# Side-chain changes in a minibinder against a Knr4/Smi1-like protein

A tryptophan on a helix marks this site on the target, a Knr4/Smi1-like domain-containing protein from Pseudomonadota. Loops supply most of the remaining surface, including a tyrosine, a phenylalanine and an acidic patch.

The target sequence, possibly one domain of the protein: MNTHEFSRVVNYVKSIKPNWFLSGDEYLASKEDIEQVELLVGGTLPDEYVYFSTNYNAGYFAFVNIYSLNPNSEWYLPVKNKEYEMVSMPQGFIAFSDDETGGYYGFLKEKSQYKNEVYFFDSSGDGSIESIKENFFEFVISRGFQPEHFDLDIFIQ

The starting binder, 89 residues long: SDEIDRLAEEVAEALRSGDEEGALDALYRIMVAAGGDPDAEDELRRSLSPQLRHFIRIVAAEGPDAGEDVELAADFLVYLAVKYAARRR

Backbone model:
Amino acid sequence: MNTHEFSRVVNYVKSIKPNWFLSGDEYLASKEDIEQVELLVGGTLPDEYVYFSTNYNAGYFAFVNIYSLNPNSEWYLPVKNKEYEMVSMPQGFIAFSDDETGGYYGFLKEKSQYKNEVYFFDSSGDGSIESIKENFFEFVISRGFQPEHFDLDIFIQ
Amino acid sequence: SDEIDRLAEEVAEALRSGDEEGALDALYRIMVAAGGDPDAEDELRRSLSPQLRHFIRIVAAEGPDAGEDVELAADFLVYLAVKYAARRR
Repeated sequence: MNTHEFSRVVNYVKSIKPNWFLSGDEYLASKEDIEQVELLVGGTLPDEYVYFSTNYNAGYFAFVNIYSLNPNSEWYLPVKNKEYEMVSMPQGFIAFSDDETGGYYGFLKEKSQYKNEVYFFDSSGDGSIESIKENFFEFVISRGFQPEHFDLDIFIQ
Repeated sequence: SDEIDRLAEEVAEALRSGDEEGALDALYRIMVAAGGDPDAEDELRRSLSPQLRHFIRIVAAEGPDAGEDVELAADFLVYLAVKYAARRR
């Protein structure tokens, strides 16, 4: 899924359910915000997540939460990940969302680059991570928008 | 089951009225009915409160037109309580 396809789906859903998204103050990430987070997490962020963070307000994004790259957000990714040190997250994993039941969705770092592929870590499990076989944009749509409720098939086909 | 279905309706009613404590109580009972640890009440309440507050805000913002959204939100919160029970036993 490319950025144009993603933005069309998001704009459609926002046009009919604007209250499903956090609104008010904008917490869009600047170039400087992205560079600071990349320094803190020790790697470059995935391009789909960077596009999202520079174009959409983070936090609750329909039925999912998405962490922000803006340091003024209560959802600031470095702060949220520091809170997770107690759950022994795997090396090279950075969470960008959680299911509020002890499950975390994140990116996995290869060398100095976090990839778009989404992994799931269950903090009450055996310490393994599992690919959900979706990239970030696919995750937002499939988990956040519940496509069967919006007739999104006309945008995906 | 009939008990989880009844409790799910209590969650929906609590969303309609903005009753955070009533919703959390019903979600706790759903977690126990799904086989979860009854001693995990405080953890459950902390875990589900942020998503619950988000949905109370949505329902309040939509007012009389919130009917379908109430049902979607309640179904999702019930799913989270059942998922929590599976993880915490």

The binder meets the target with helices 3 and 4. Nothing here is measured in a lab: both the structures and the verdicts on each change are computed. Each step alters the baseline, meaning the best binder so far.

1. L48->V/K83->Y replaces a leucine that grazes target E100 and T101 and a lysine that forms a salt bridge with target D99. In the modelled complex, the variant is predicted to bind less favorably than the baseline. It has no reliable pose, and although the missing charge is a plausible cause, the two changes cannot be separated.

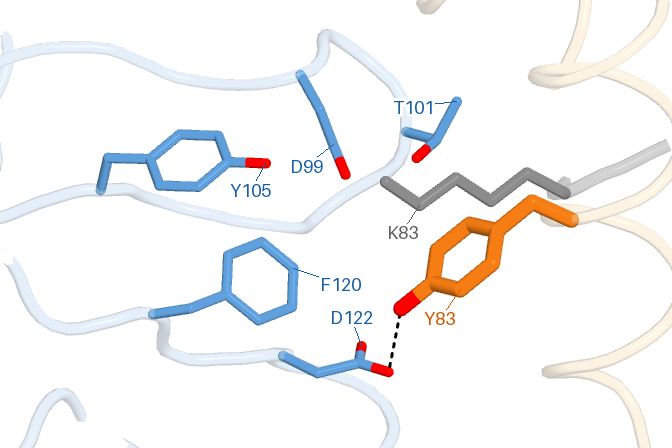
K83->Y, with the old side chain gray, the new one orange, and target residues including D99, T101 and D122 blue. The close-ups each come from a single predicted structure, whose polar contacts are dashed; the description keeps to bonds found in a majority of the models.

2. I58->L alters a helix 3 residue resting against target W20. The change makes predicted binding weaker. The binder cannot be placed with confidence, but leucine has the same volume as isoleucine, which suggests that the position of the branch matters.

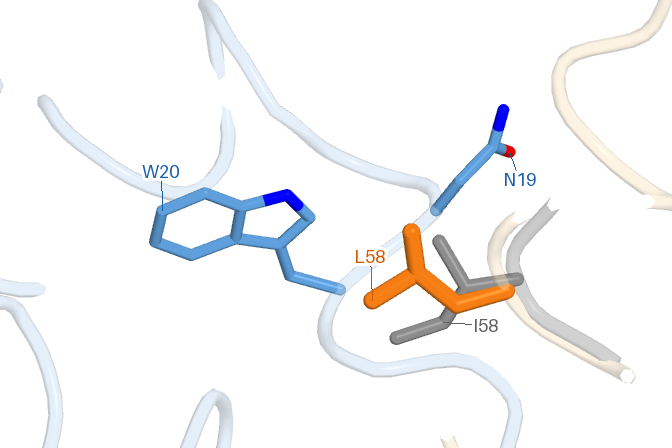
I58->L beside target N19 and W20.

3. Q51->R/F55->P changes two helix 3 residues: Q51 lies against target Y60 and hydrogen-bonds through its backbone to Y60 and E100, while F55 touches target F63. When the pair is modelled, the complex is destabilized. No dependable pose emerges. Proline removes an aromatic ring and probably distorts the helix, though arginine may contribute.

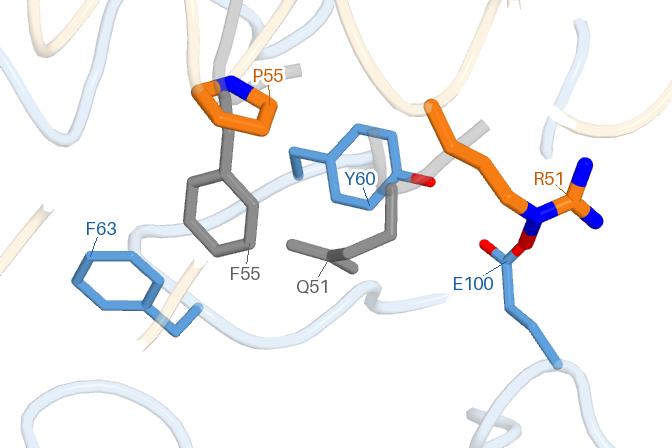
Q51->R/F55->P with target Y60, F63 and E100.

4. H54->I/D69->I involves both interface helices. H54 contacts target Y60 and hydrogen-bonds to the target A62 backbone, while D69 pairs with target K17 and hydrogen-bonds to W20. With these changes, the binder is expected to bind less strongly. Its placement is uncertain, but isoleucine side chains could make none of those polar interactions.

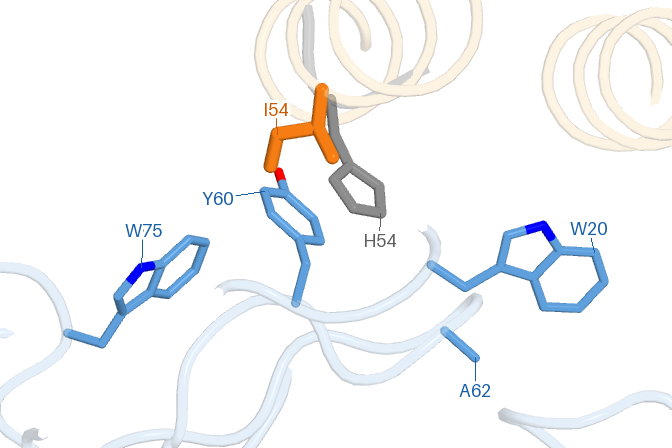
H54->I laid onto the earlier pose, near target W20, Y60 and A62.

5. Q51->G/A73->F removes the glutamine side chain lying on target Y60 and enlarges a helix 4 alanine with no consistent target contact. For this binder, the pair helps predicted binding and becomes the baseline. F73 reaches target F63, G51 only brushes Y60 and E100, and binder L72 leaves target H149. The added aromatic packing may outweigh those losses, though neither change is tested alone.

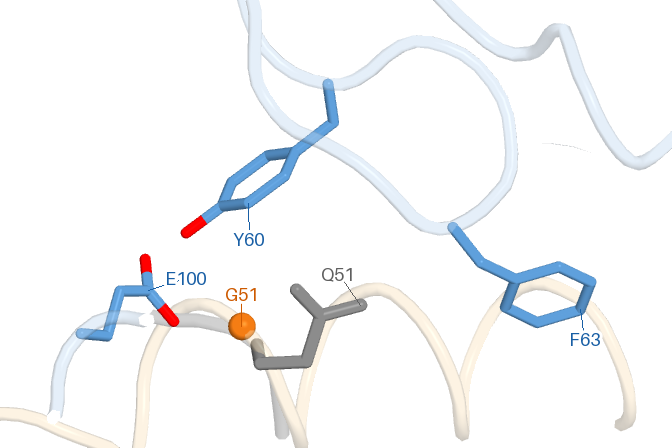
Q51->G with target Y60, F63 and E100.

6. E62->D/Y84->H shortens a helix 3 glutamate touching target N19 and replaces a helix 4 tyrosine touching target T101. This variant is predicted to bind far less favorably than the baseline. Both smaller side chains might fall short of their partners, but there is no trustworthy pose to show it.

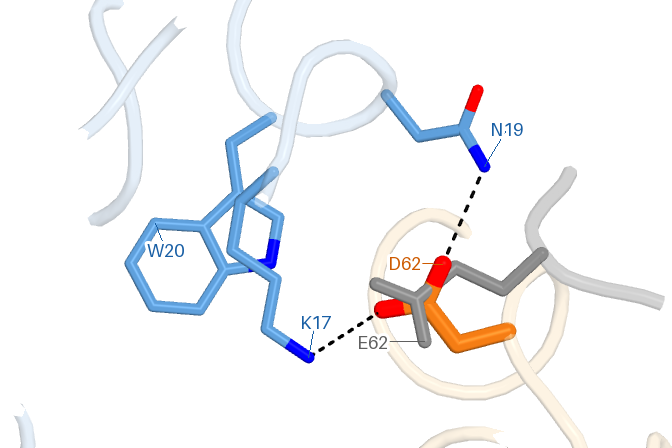
E62->D near target K17, N19 and W20.

7. F76->D puts an acid in place of a helix 4 ring that sits against target F63. It makes computed binding much weaker. No convincing pose remains, plausibly because a carboxylate pays heavily for shedding water beside an aromatic ring.

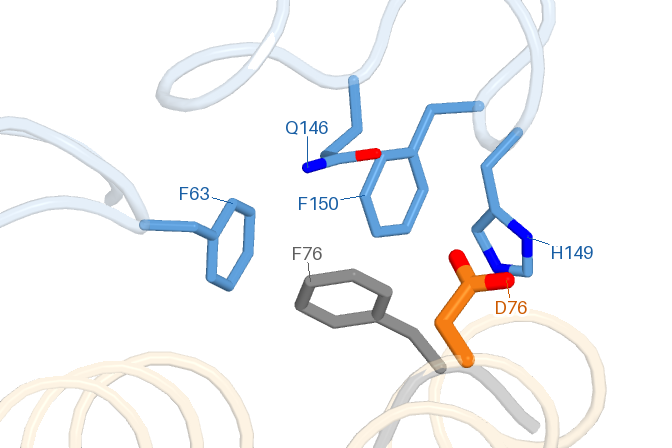
F76->D laid onto the earlier pose, with target F63, H149 and F150.

8. D69->E lengthens the helix 4 acid that forms a salt bridge with target K17. The modelled complex is destabilized. E69 only skims K17, which pairs instead with binder E62; E62 leaves target N19, and binder V59 meets target F63. Since the charge is unchanged, side-chain reach appears to matter.

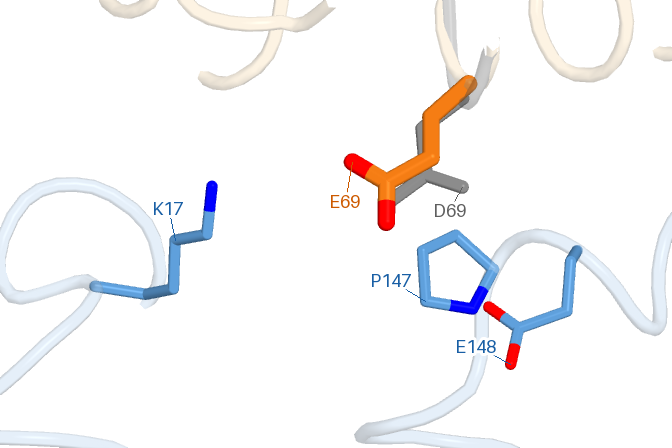
D69->E with target K17, P147 and E148, the old binder laid onto the new pose.

9. I58->Y introduces a ring where isoleucine nestles against target N19 and W20. So changed, the binder is predicted to bind far less strongly. It finds no reliable placement. Together with step 2, this suggests a snug space that tyrosine overfills.

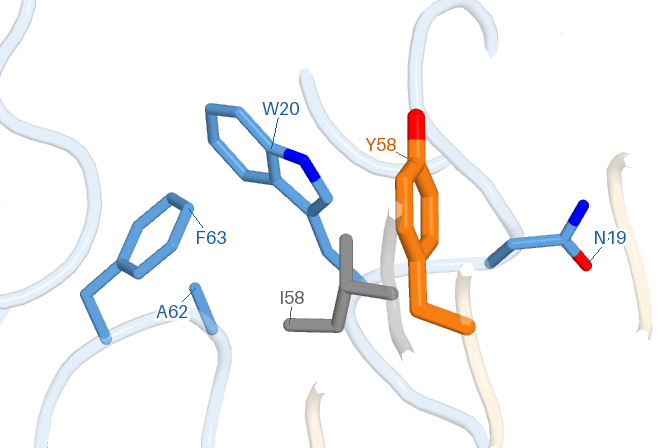
I58->Y among target N19, W20, A62 and F63.

10. L48->I alters a helix 3 residue in glancing contact with target E100. The change hinders predicted binding. I48 has no consistent target contact, while binder L72 regains target H149. These small differences do not explain the result, though branching close to the backbone may suit this part of the helix less well.

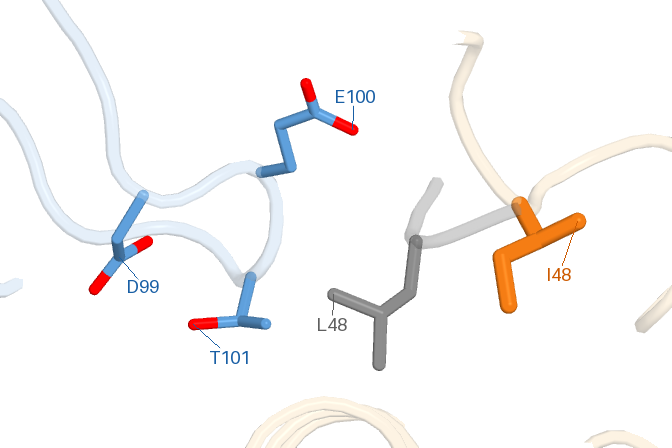
L48->I near target D99, E100 and T101.

11. F76->E exchanges the ring against target F63 for a longer acid than in step 7. In the computed complex, the variant is expected to bind less favorably than the baseline. E76 makes no lasting target contact, binder V59 picks up F63, and binder E62 trades target N19 for a salt bridge with K17. Glutamate may steer its charge away more easily than aspartate, which would account for the smaller penalty.

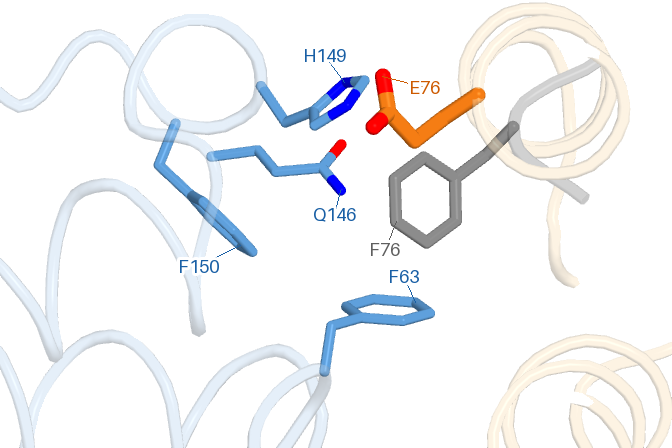
F76->E with target F63, Q146, H149 and F150.

12. I58->V/Y84->F trims a carbon from the residue against target N19 and W20 and a hydroxyl from the ring against target T101. When this pair is modelled, the complex is stabilized, and both changes are carried forward. V58 keeps both partners, F84 lightly touches target E100 and T101, and binder R87 loses its salt bridges to target D99 and D122. Valine may fit more comfortably, but the contacts do not explain the gain or assign it to either change.

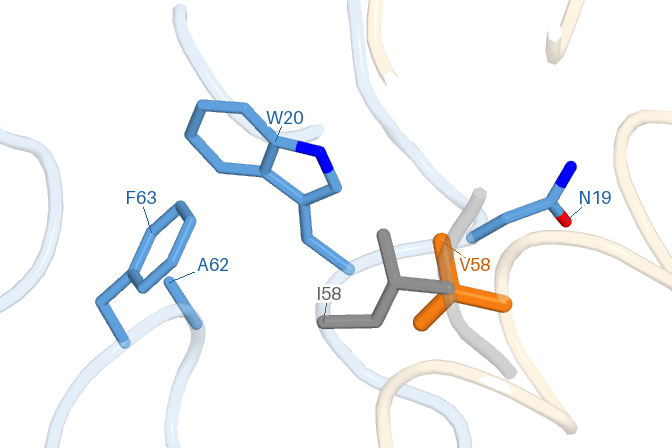
I58->V among target N19, W20, A62 and F63.

13. H54->D replaces the helix 3 histidine that now lies against target S23 and Y60, hydrogen-bonding to S23 and the A62 backbone. With aspartate here, the binder is expected to bind much less strongly. The pose is unresolved. A short carboxylate presumably replaces neither the ring's packing nor its ability to donate a hydrogen bond.

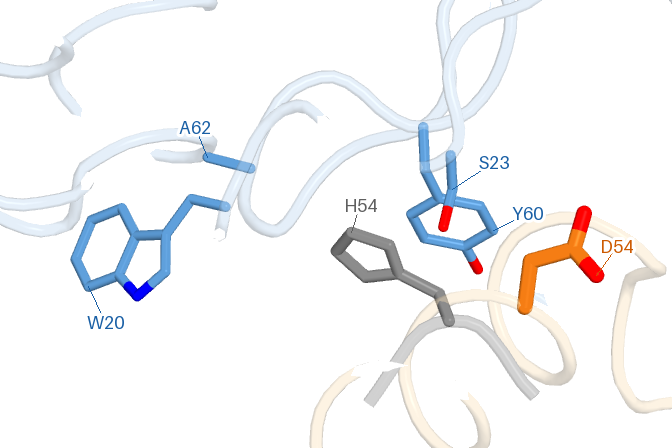
H54->D laid onto the earlier pose, with target S23, Y60 and A62.

14. P50->I/V58->L changes a helix 3 proline touching target W75 and the valine against target N19 and W20. The pair makes predicted binding weaker. I50 moves to target Y60 and L58 to target L22. Binder G51, D69 and F73 gain contacts, but binder H54 loses its hydrogen bonds and A61 leaves target N19. Leucine may nudge the helix out of place, consistent with step 2, although I50 could share the blame.

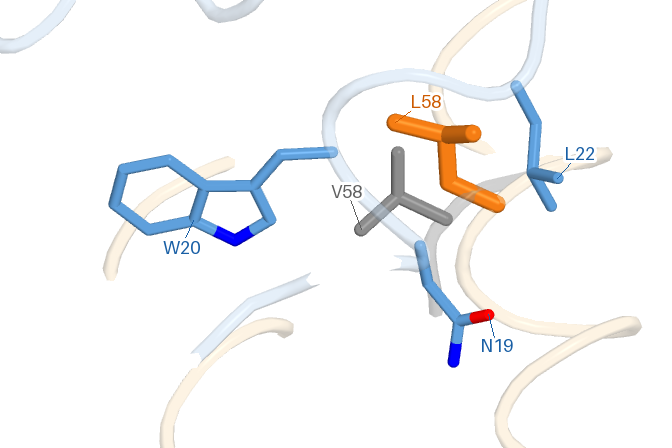
V58->L beside target N19, W20 and L22.

15. E62->R/D69->Y replaces the acid touching target N19 and the acid paired with target K17. For this binder, the combination greatly hinders predicted binding. No credible pose is found. Removing both negative charges and adding a positive one near a target lysine is a likely cause, as is the extra bulk.

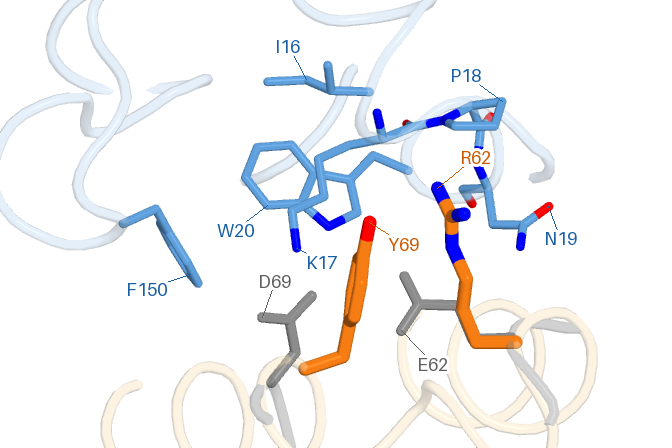
E62->R/D69->Y laid onto the earlier pose, near target K17, N19 and W20.

16. H54->R puts a long, basic side chain where histidine engages target S23, Y60 and A62. The variant is predicted to bind less favorably than the baseline. The pose shifts, with R54 touching S23 and hydrogen-bonding to the target W20 backbone. Binder R57 loses target L22, and binder V58 loses W20. Arginine can donate hydrogen bonds but seems too long for the histidine's niche.

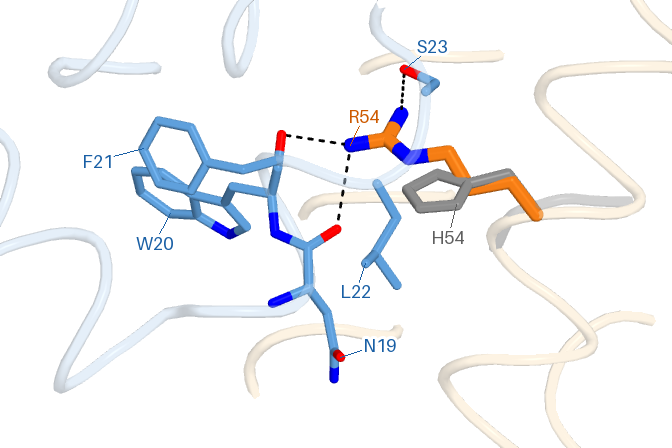
H54->R with target W20, L22 and S23, the old binder laid onto the new pose.

17. F76->H swaps the phenyl ring against target F63 for a smaller, more polar ring. It makes predicted binding much stronger and becomes the baseline. H76 stays against F63, binder P50 and the G51 backbone engage target Y60, and binder D69 adds packing with target K17. Binder R57 and L72 lose target L22 and F150, respectively. Histidine may preserve ring packing while letting the helices settle, though its own contacts do not explain so large a gain.

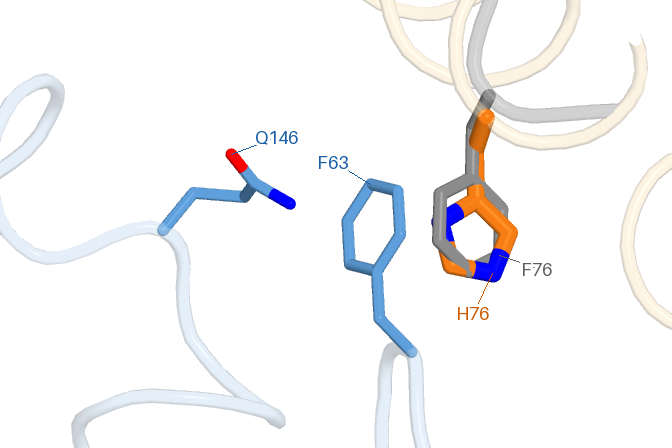
F76->H with target F63 and Q146.

The best design overall comes from step 17. It carries Q51->G/I58->V/A73->F/F76->H/Y84->F, has a confidently modelled interface, and is predicted to bind far better than the start.

Its sequence: SDEIDRLAEEVAEALRSGDEEGALDALYRIMVAAGGDPDAEDELRRSLSPGLRHFIRVVAAEGPDAGEDVELFADHLVYLAVKFAARRR

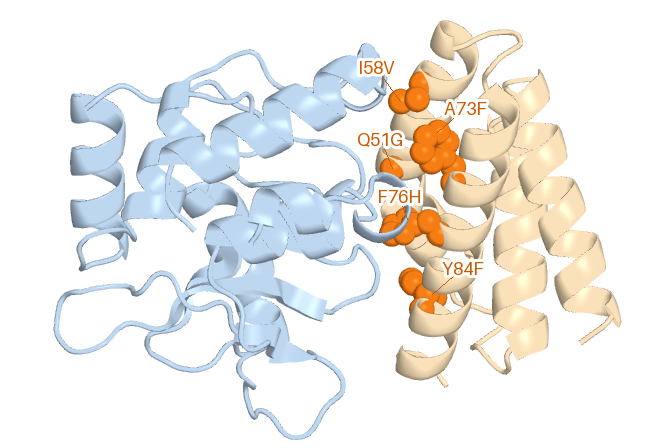
The final complex, with the target pale blue, the binder pale orange and the side chains that differ from the start as orange spheres.

The predictions favor a binder that gathers rings around target F63, using F55, F73 and H76. Position 76 gives the clearest evidence: histidine ranks well above phenylalanine, and both acids rank below it. Against target N19 and W20, position 58 prefers a compact side chain branched at its first carbon, valine or isoleucine, over leucine or tyrosine. G51, V58, F73 and F84 all enter in paired changes, so their individual benefits remain uncertain.

The favored polar contacts depend on shape as well as charge. Histidine at binder position 54 links target S23, Y60 and the A62 backbone, and neither aspartate nor arginine matches it. Aspartate at binder position 69 engages target K17 and W20, and even glutamate does worse. At the other end of helix 4, L80 and F84 rest on target T101 while R87 pairs with target D99 and D122, although no step tests L80 or R87. The models argue against acids facing target F63 and extra bulk at binder position 58 and, less directly, against proline within the contact stretch at position 55 or stripping the binder's acids near target K17.